The target is a PepSY-like beta-lactamase inhibitor from Bacteroidota, or possibly one domain of it: MKKIFILLAASVVTLAANAQNITQVSKKEMKHEKHQEKKNERKELRKLEGTEASYQSKEAFLEAFPNATDVNWSRDKFYDIASFNLNGIHQTAYYDYKSELVGTVIPKTFSDLPASAQKWIDKKYAGYEKGRVILFDDNEYNETDMMLYGLQFQDEDNYFIELQKGTSDIVLQVTPEGNVFYFTEVK

The starting design is a 69-residue minibinder: MRLAEIHARLKNSDDFDPDAIADFLQLIDEEGERTGDYDYWADQRVRYFNQLALTPEERRRVEAAAAAR

Predicted structure:
């Protein structure tokens, strides 16, 4: 049962990104079948065709977010993307090729991070300026993995914070438990 | 277990020791050789390294130390 490793090996550049995403965050299992095997695998993301968000994604969005305003749709390689306002907060919802919600990106602040992560970052990254902070609020009923900052990560809740010093502009991934991981560089 | 203990010590150390980190990464590479699970242990290597949350300058120094081995 080593199919997972074969897939990862076939994607050299994305292998490291996929491995990082798999290992940094584990999805809470809604159903405890013996997933375990489930696979630390990285699901291959399914490309979308065409340039416009599907009607199916728009219908799913209206059902899930009936009070959203200022809704704007786009489509990228893997997702239909709704930019919207809800309760005074500008958010982004991501829908996969099946038009099922993958999750939402919600703006946050440094003080919203777990306290242990705040302490770690202040100590380790002293001298870095804090930039954008977001929460990816994962839809636990959808197994499709998310890609942010050009890297795929496991479909679980995660915070991301941008840090800048000089020409360095990086992203750290922070789990809800407060573990801090290097994610990638911002380009 | 031994890898996890070494990792915890490296992560919790106030001292940045790029040679110790490079040696740790080499232990992960050796585990890949021992088990033959090359893809799995390549993934573990990336995970353990990123879990140290090193700054870009520190990452470069570790990479240089690892390359010198």
């Amino acid at each position: 049962m080593k199919k997972i490793f074969i897939l990862l090996a076939a994607s050299v550049v994305t292998l490291a990104a996929n491995a990082q995403n798999i290992t940094q965050v584990s999805k809470k299992e809604m159903k405890h079948e013996k997933h375990q095997e489930k696979k630390n695998e990285r699901k291959e993301l399914r490309k979308l065709e065409g340039t416009e968000a599907s009607y199916q994604s728009k219908e799913a969005f209206l059902e899930a977010f009936p009070n959203a305003t200022d809704v704007n749709w786009s489509r990228d390689k893997f997702y239909d993307i709704a930019s919207f306002n809800l309760n005074g907060i500008h958010q982004t919802a991501y829908y996969d090729y099946k038009s099922e919600l993958v999750g939402t990106v919600i703006p946050k602040t440094f003080s919203d991070l777990p306290a242990s992560a705040q302490k770690w970052i202040d100590k380790k990254y002293a001298g870095y300026e804090k930039g954008r902070v977001i929460l990816f609020d994962d839809n636990e009923y959808n197994e499709t993995d998310m890609m942010l900052y050009g890297l795929q990560f496991q479909d679980e809740d995660n915070y991301f914070i941008e840090l800048q010093k000089g020409t360095s502009d990086i992203v750290l991934q922070v789990t809800p438990e407060g573990n801090v991981f290097y994610f990638t560089e911002v380009k | 277990m031994r890898l996890a203990e070494i990792h915890a010590r490296l992560k919790n150390s106030d001292d940045f020791d790029p040679d110790a980190i490079a040696d740790f990464l080499q232990l992960i590479d050796e585990e890949g050789e021992r088990t033959g699970d090359y893809d799995y242990w390549a993934d573990q290597r990336v995970r353990y390294f990123n879990q140290l949350a090193l700054t870009p300058e520190e990452r470069r120094r570790v990479e240089a130390a690892a390359a010198a081995r």

The site joins a helical patch of the target (W120, K123, K124, Y125) to strands carrying I170, V180, F181 and Y182. It offers aromatic surfaces, positive charges and backbone groups available for hydrogen bonds. The binder meets it with residues 50 to 59, which run from helix 3 through a short loop into helix 4, and with K11 and D14.

All structures and outcomes here are computed, so experiments might tell a different story. Each design is made from the best so far, called the baseline, and compared with it.

## Design 1: positions 44 and 55

In this binder, Q to E at position 44 with T to V at position 55 boosts predicted binding. Position 44, in helix 3, has no lasting target contact either way. Loop residue 55 rests against target Y125 before and after, and replacing its hydroxyl with a methyl may suit that ring. However, the binder also adopts a different pose, and neither substitution can be credited alone. Both enter the baseline.

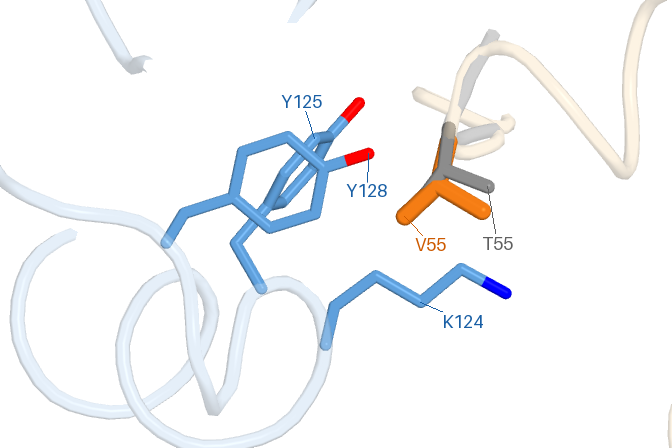
T to V at position 55, with the old side chain gray, the new one orange, and target K124, Y125 and Y128 blue. These views use one predicted model apiece and draw its polar contacts as dashes; some don't hold up in repeat predictions, and the text doesn't count them.

## Design 2: position 52

From what the model says, L to Q at position 52 likely diminishes binding greatly. This helix 3 leucine only grazes target W120, yet with glutamine the binder cannot be placed reliably. So light a contact hardly explains the loss; perhaps leucine supports the binder's own fold. L52 stays.

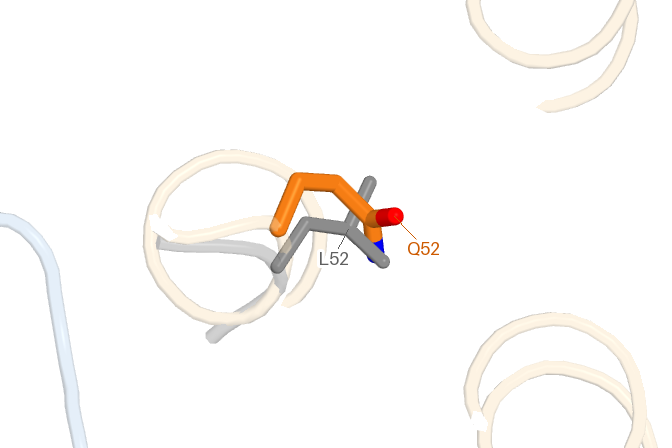
L to Q at position 52, overlaid on the baseline pose.

## Design 3: positions 58 and 65

Predicted affinity for the variant with E to F at position 58 and A to R at position 65 goes down. In helix 4, E58 forms a salt bridge with target K124, whereas phenylalanine finds no steady partner. Position 65 has none before or after. The pose shifts, costing binder K11 its hydrogen bond to the target V180 backbone and binder A53 its contact with target F181. The lost charge pair is a plausible cause, though not isolated here. Neither substitution is kept.

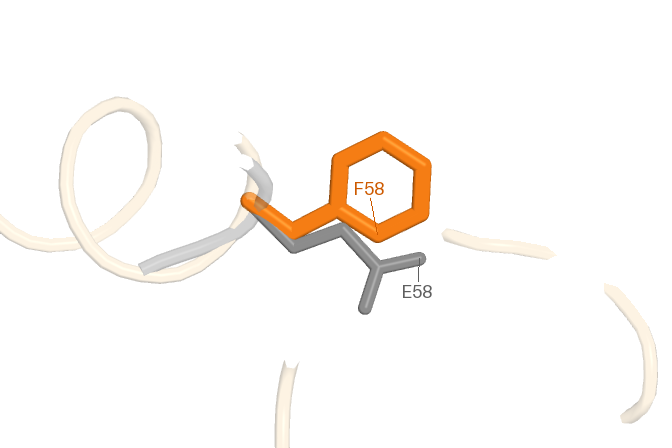
E to F at position 58, with no target residue near enough to draw.

## Design 4: position 3

With L to M at position 3, modelled affinity is roughly maintained. Neither side chain engages the target steadily from this helix 1 position. The binder shifts and its A53 loses contact with target F181, apparently at little cost. The baseline keeps leucine.

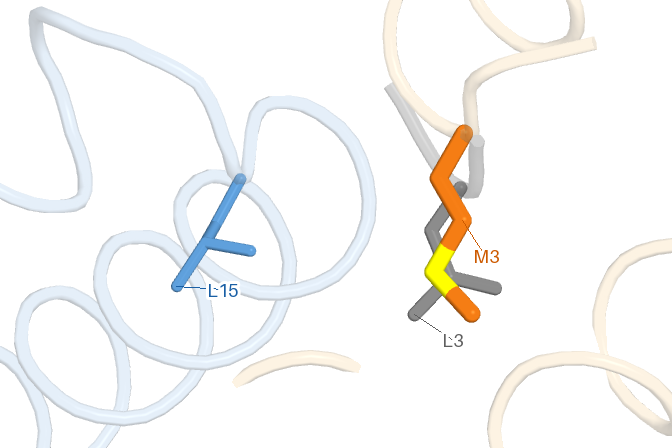
L to M at position 3, with target L15.

## Design 5: positions 43 and 51

In this binder, D to Y at position 43 with Q to N at position 51 boosts predicted binding greatly. Both lie in helix 3. D43 brushes target H35 and R42, and tyrosine touches R42 and Q154 just as lightly. N51 keeps glutamine's packing against target F181 and adds a hydrogen bond to target N179, which binder K11 also reaches in the shifted pose. Asparagine is one carbon shorter and may position its amide better, although this pair alone cannot assign credit. Both are carried forward.

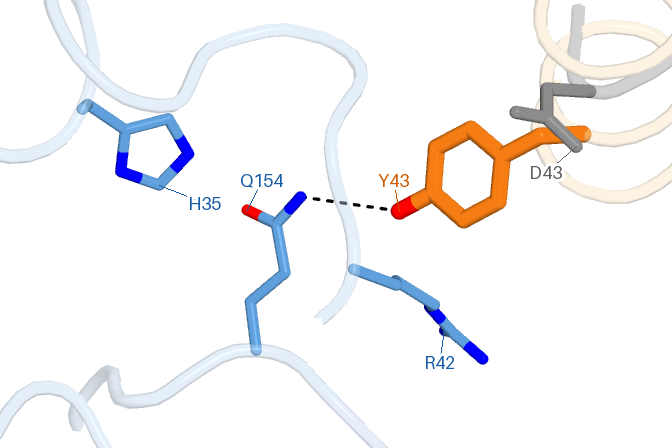
D to Y at position 43, with target H35, R42 and Q154.

## Design 6: positions 55 and 59

According to the model, V to I at position 55 with R to E at position 59 likely diminishes binding sharply. In the baseline, V55 lies against target Y125 and R59 against target Y182; the variant has no dependable pose. Either the added loop bulk or the shorter, oppositely charged side chain in helix 4 could be responsible. Both are dropped.

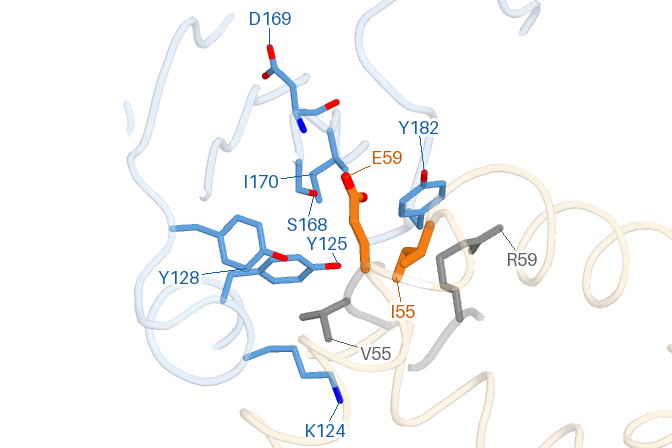
V to I at position 55 and R to E at position 59, with target residues including Y125, I170 and Y182.

## Design 7: positions 40 and 53

Predicted affinity for the variant with Y to L at position 40 and A to M at position 53 falls steeply. Y40, in helix 3, has no stable target contact. A53 nestles against target W120, V180 and F181 while its backbone hydrogen-bonds to Y125. Methionine may overfill that space, but no reliable complex emerges, and the leucine could contribute too. The baseline stands.

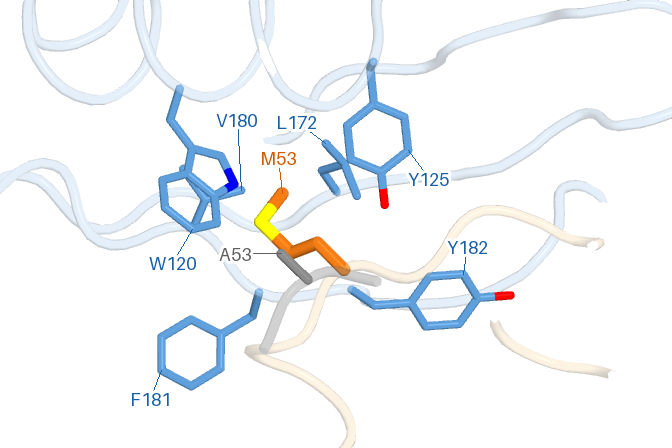
A to M at position 53, with target residues including W120, Y125, V180 and F181.

## Design 8: position 54

With L to A at position 54, computed affinity is much worse. This loop leucine hydrogen-bonds to target Y125 through its backbone, which alanine could also do, yet the binder's placement becomes uncertain. The contact does not explain this; the side chain may help shape the loop. L54 is retained.

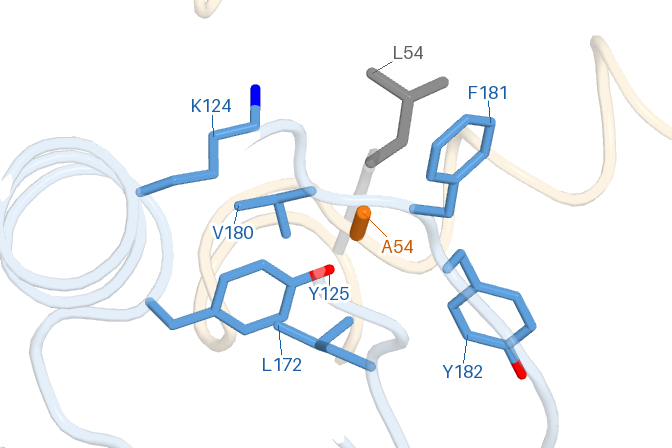
L to A at position 54, with target residues including K124, Y125 and Y182.

## Design 9: position 59

In this binder, R to F at position 59 greatly reduces predicted binding. Arginine lies against target Y182, while phenylalanine yields no convincing pose. Arginine's reach and flat, positive tip can both suit an aromatic ring, and another ring seems a poor replacement here. R59 stays.

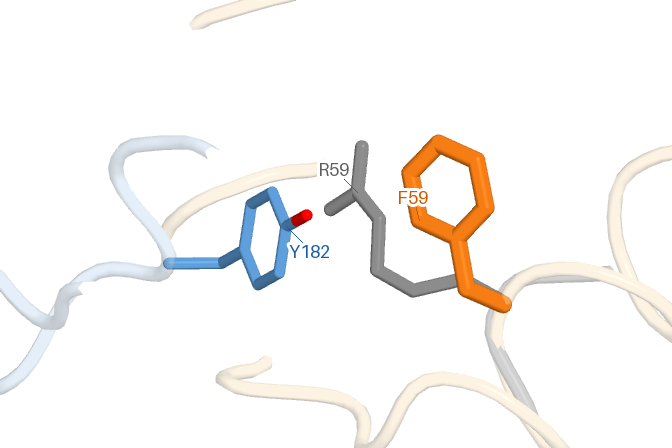
R to F at position 59, with target Y182.

## Design 10: positions 51 and 54

The model suggests that N to L at position 51 with L to I at position 54 diminishes binding severely. Leucine cannot make N51's side-chain hydrogen bond to target N179. Isoleucine branches close to the backbone and might disturb position 54's bond to target Y125. With two changes and no trustworthy pose, the cause stays open. Neither is kept.

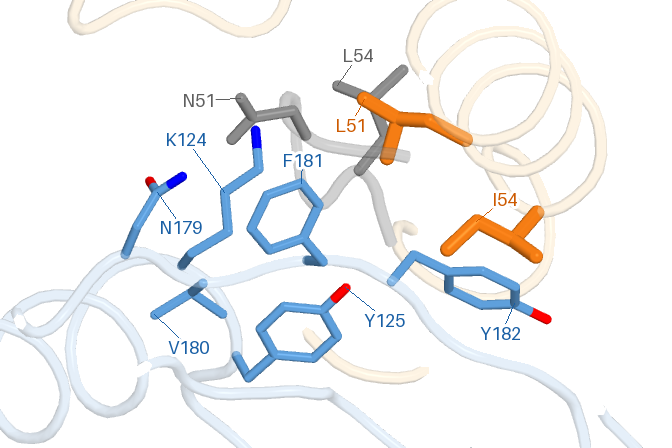
N to L at position 51 and L to I at position 54, with target residues including Y125, N179 and F181.

## Design 11: position 50

Predicted affinity for the variant with N to F at position 50 goes far down. N50, in helix 3, sits against target Y182, and their backbones share a hydrogen bond. That close approach may leave no room for a phenyl ring, and the model settles on no clear arrangement. N50 remains.

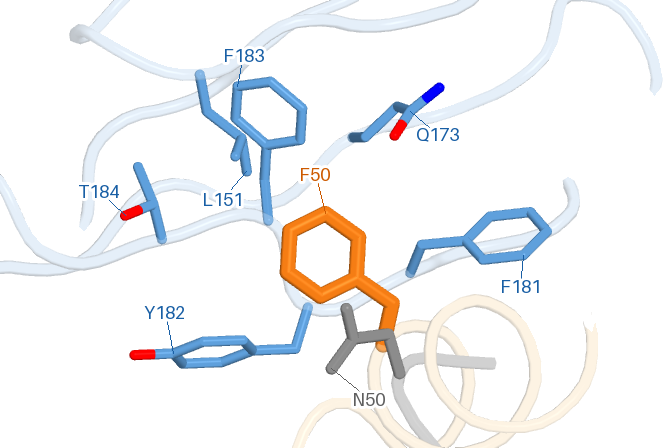
N to F at position 50, with target residues including F181, Y182 and F183.

## Design 12: position 58

With E to I at position 58, expected affinity worsens greatly. Isoleucine cannot form the salt bridge to target K124, and the pose becomes unreliable. Together with design 3, this suggests that a hydrophobic side chain cannot stand in for the negative charge. E58 is kept.

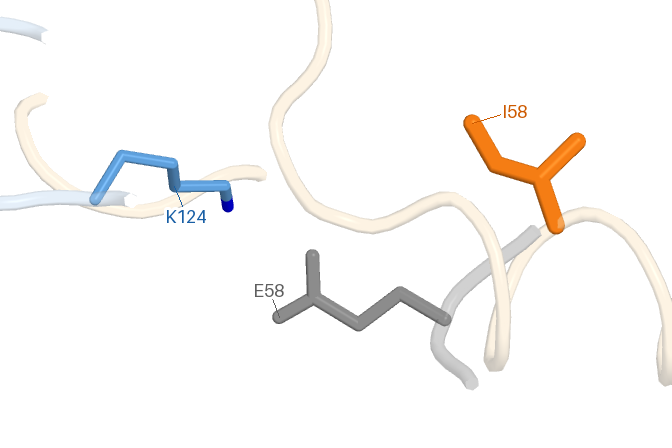
E to I at position 58, with target K124.

## Design 13: position 53

In this binder, A to V at position 53 sharply reduces modelled binding. Valine adds just two methyl groups where alanine meets target W120, V180 and F181, yet no credible pose remains. This single substitution supports the tight fit suspected in design 7. Alanine stays.

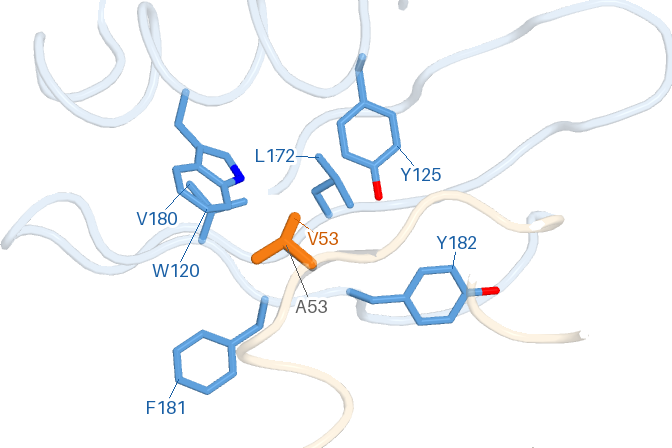
A to V at position 53, with target residues including W120, V180 and F181.

## Design 14: position 11

From what the model says, K to R at position 11 likely has little effect on binding. From helix 1, arginine still leans on target W120 but lacks lysine's hydrogen bonds to N179 and the V180 backbone. As the pose shifts, binder N51 loses its bond to target N179, and binder A53 leaves target F181. The contacts do not explain why this costs so little. The baseline keeps lysine.

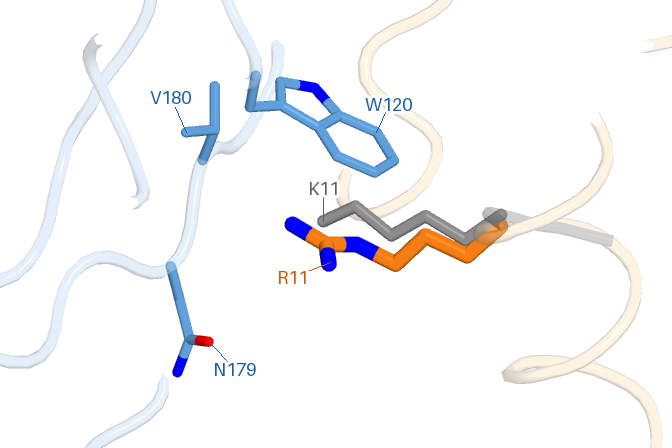
K to R at position 11, with target W120, N179 and V180.

## Design 15: positions 51 and 53

Predicted affinity for the variant with N to M at position 51 and A to K at position 53 drops steeply. Methionine lacks the amide that bonds to target N179, and lysine brings length and charge to alanine's hydrophobic niche. Either could explain why the binder finds no definite seat. Both are discarded.

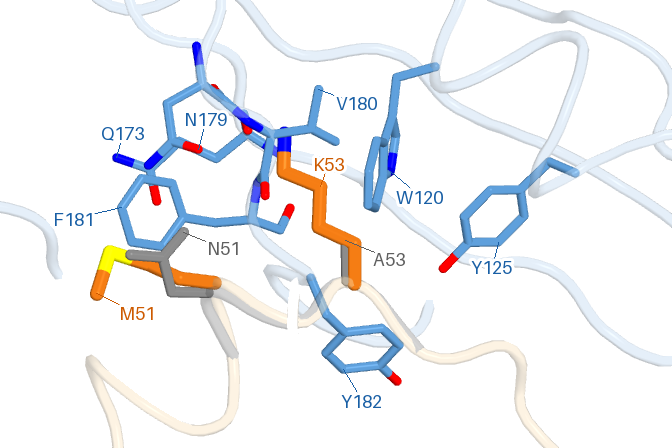
N to M at position 51 and A to K at position 53, with target residues including W120, N179 and F181.

## Design 16: position 40

With Y to N at position 40, computed affinity is far worse. Y40 has no persistent target contact in the baseline, so the contacts do not explain why the pose becomes uncertain. The ring may stabilize the binder itself, which would also fit design 7. Tyrosine is retained.

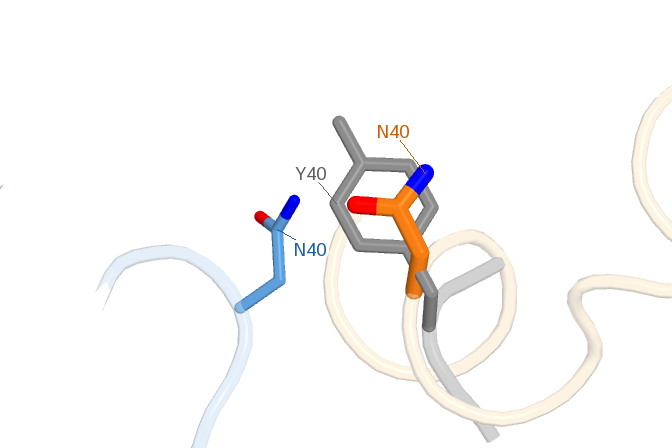
Y to N at binder position 40, with the target's own N40.

## Design 17: position 56

In this binder, P to R at position 56 greatly reduces predicted binding. Proline begins helix 4 and touches target I170; with arginine, no reliable complex appears. A long, charged side chain may suit that hydrophobic neighbor poorly, or the turn may need proline's rigidity. P56 stays.

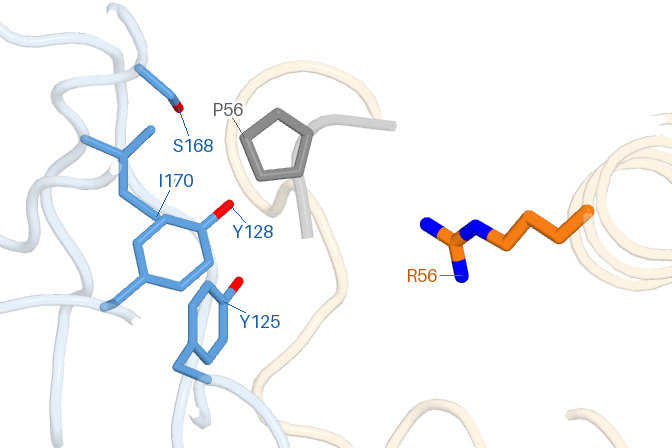
P to R at position 56, with target Y125, Y128, S168 and I170.

## Design 18: position 43

According to the model, Y to D at position 43 likely enhances binding. Tyrosine skims target R42 and Q154, while the restored aspartate makes no steady contact in the shifted pose, so the contacts offer no clear reason. This design becomes the baseline. It differs from design 1 only by N51, which ties the large predicted gain over that design to the asparagine.

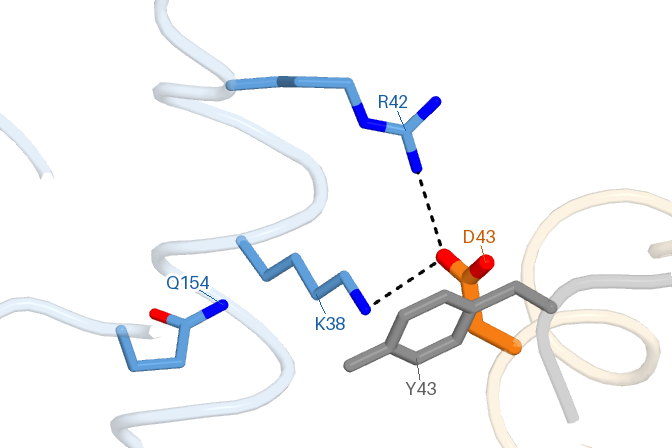
Y to D at position 43, with target K38, R42 and Q154.

## The resulting binder and the target's preferences

Design 18 is the best overall: MRLAEIHARLKNSDDFDPDAIADFLQLIDEEGERTGDYDYWADERVRYFNNLALVPEERRRVEAAAAAR

It carries Q to E at position 44, Q to N at position 51 and T to V at position 55. Its predicted binding is far better than the starting design's, and its interface is modelled with confidence. In this complex, binder Y40 rests on target H35, while binder P56 is no longer a steady contact.

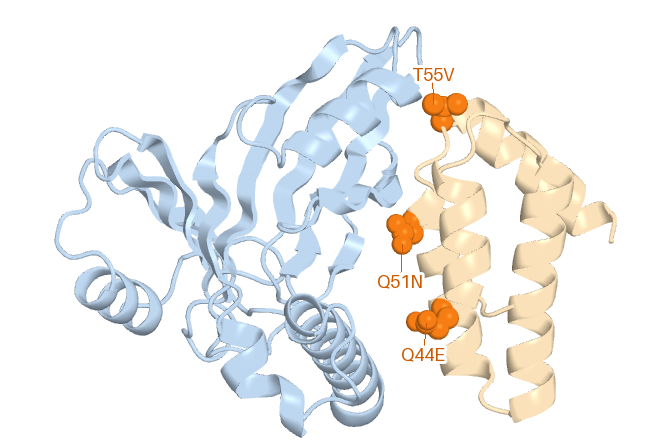
The final complex, with the target pale blue, the binder pale orange and side chains that differ from the start as orange spheres.

The predictions favor a closely fitted segment from binder position 50 to 59. They favor compact amides at 50, beside target Y182, and at 51, which bonds to target N179 and packs against F181. Position 53 appears to need a side chain as small as alanine against target W120, V180 and F181. Leucine at 54 and valine at 55 suit the loop facing target Y125, followed by an acid at 58 for target K124 and arginine at 59 for target Y182.

Elsewhere, a long, positive side chain at binder position 11 suits target W120, and binder D14 pairs with target K123, though no design tests that pair. The predictions argue against added bulk at 50 or 53 and hydrophobic replacements at 58 or 59, and less directly at 51. They also favor preserving binder Y40, L52 and P56, which seem to matter more than their sparse target contacts suggest.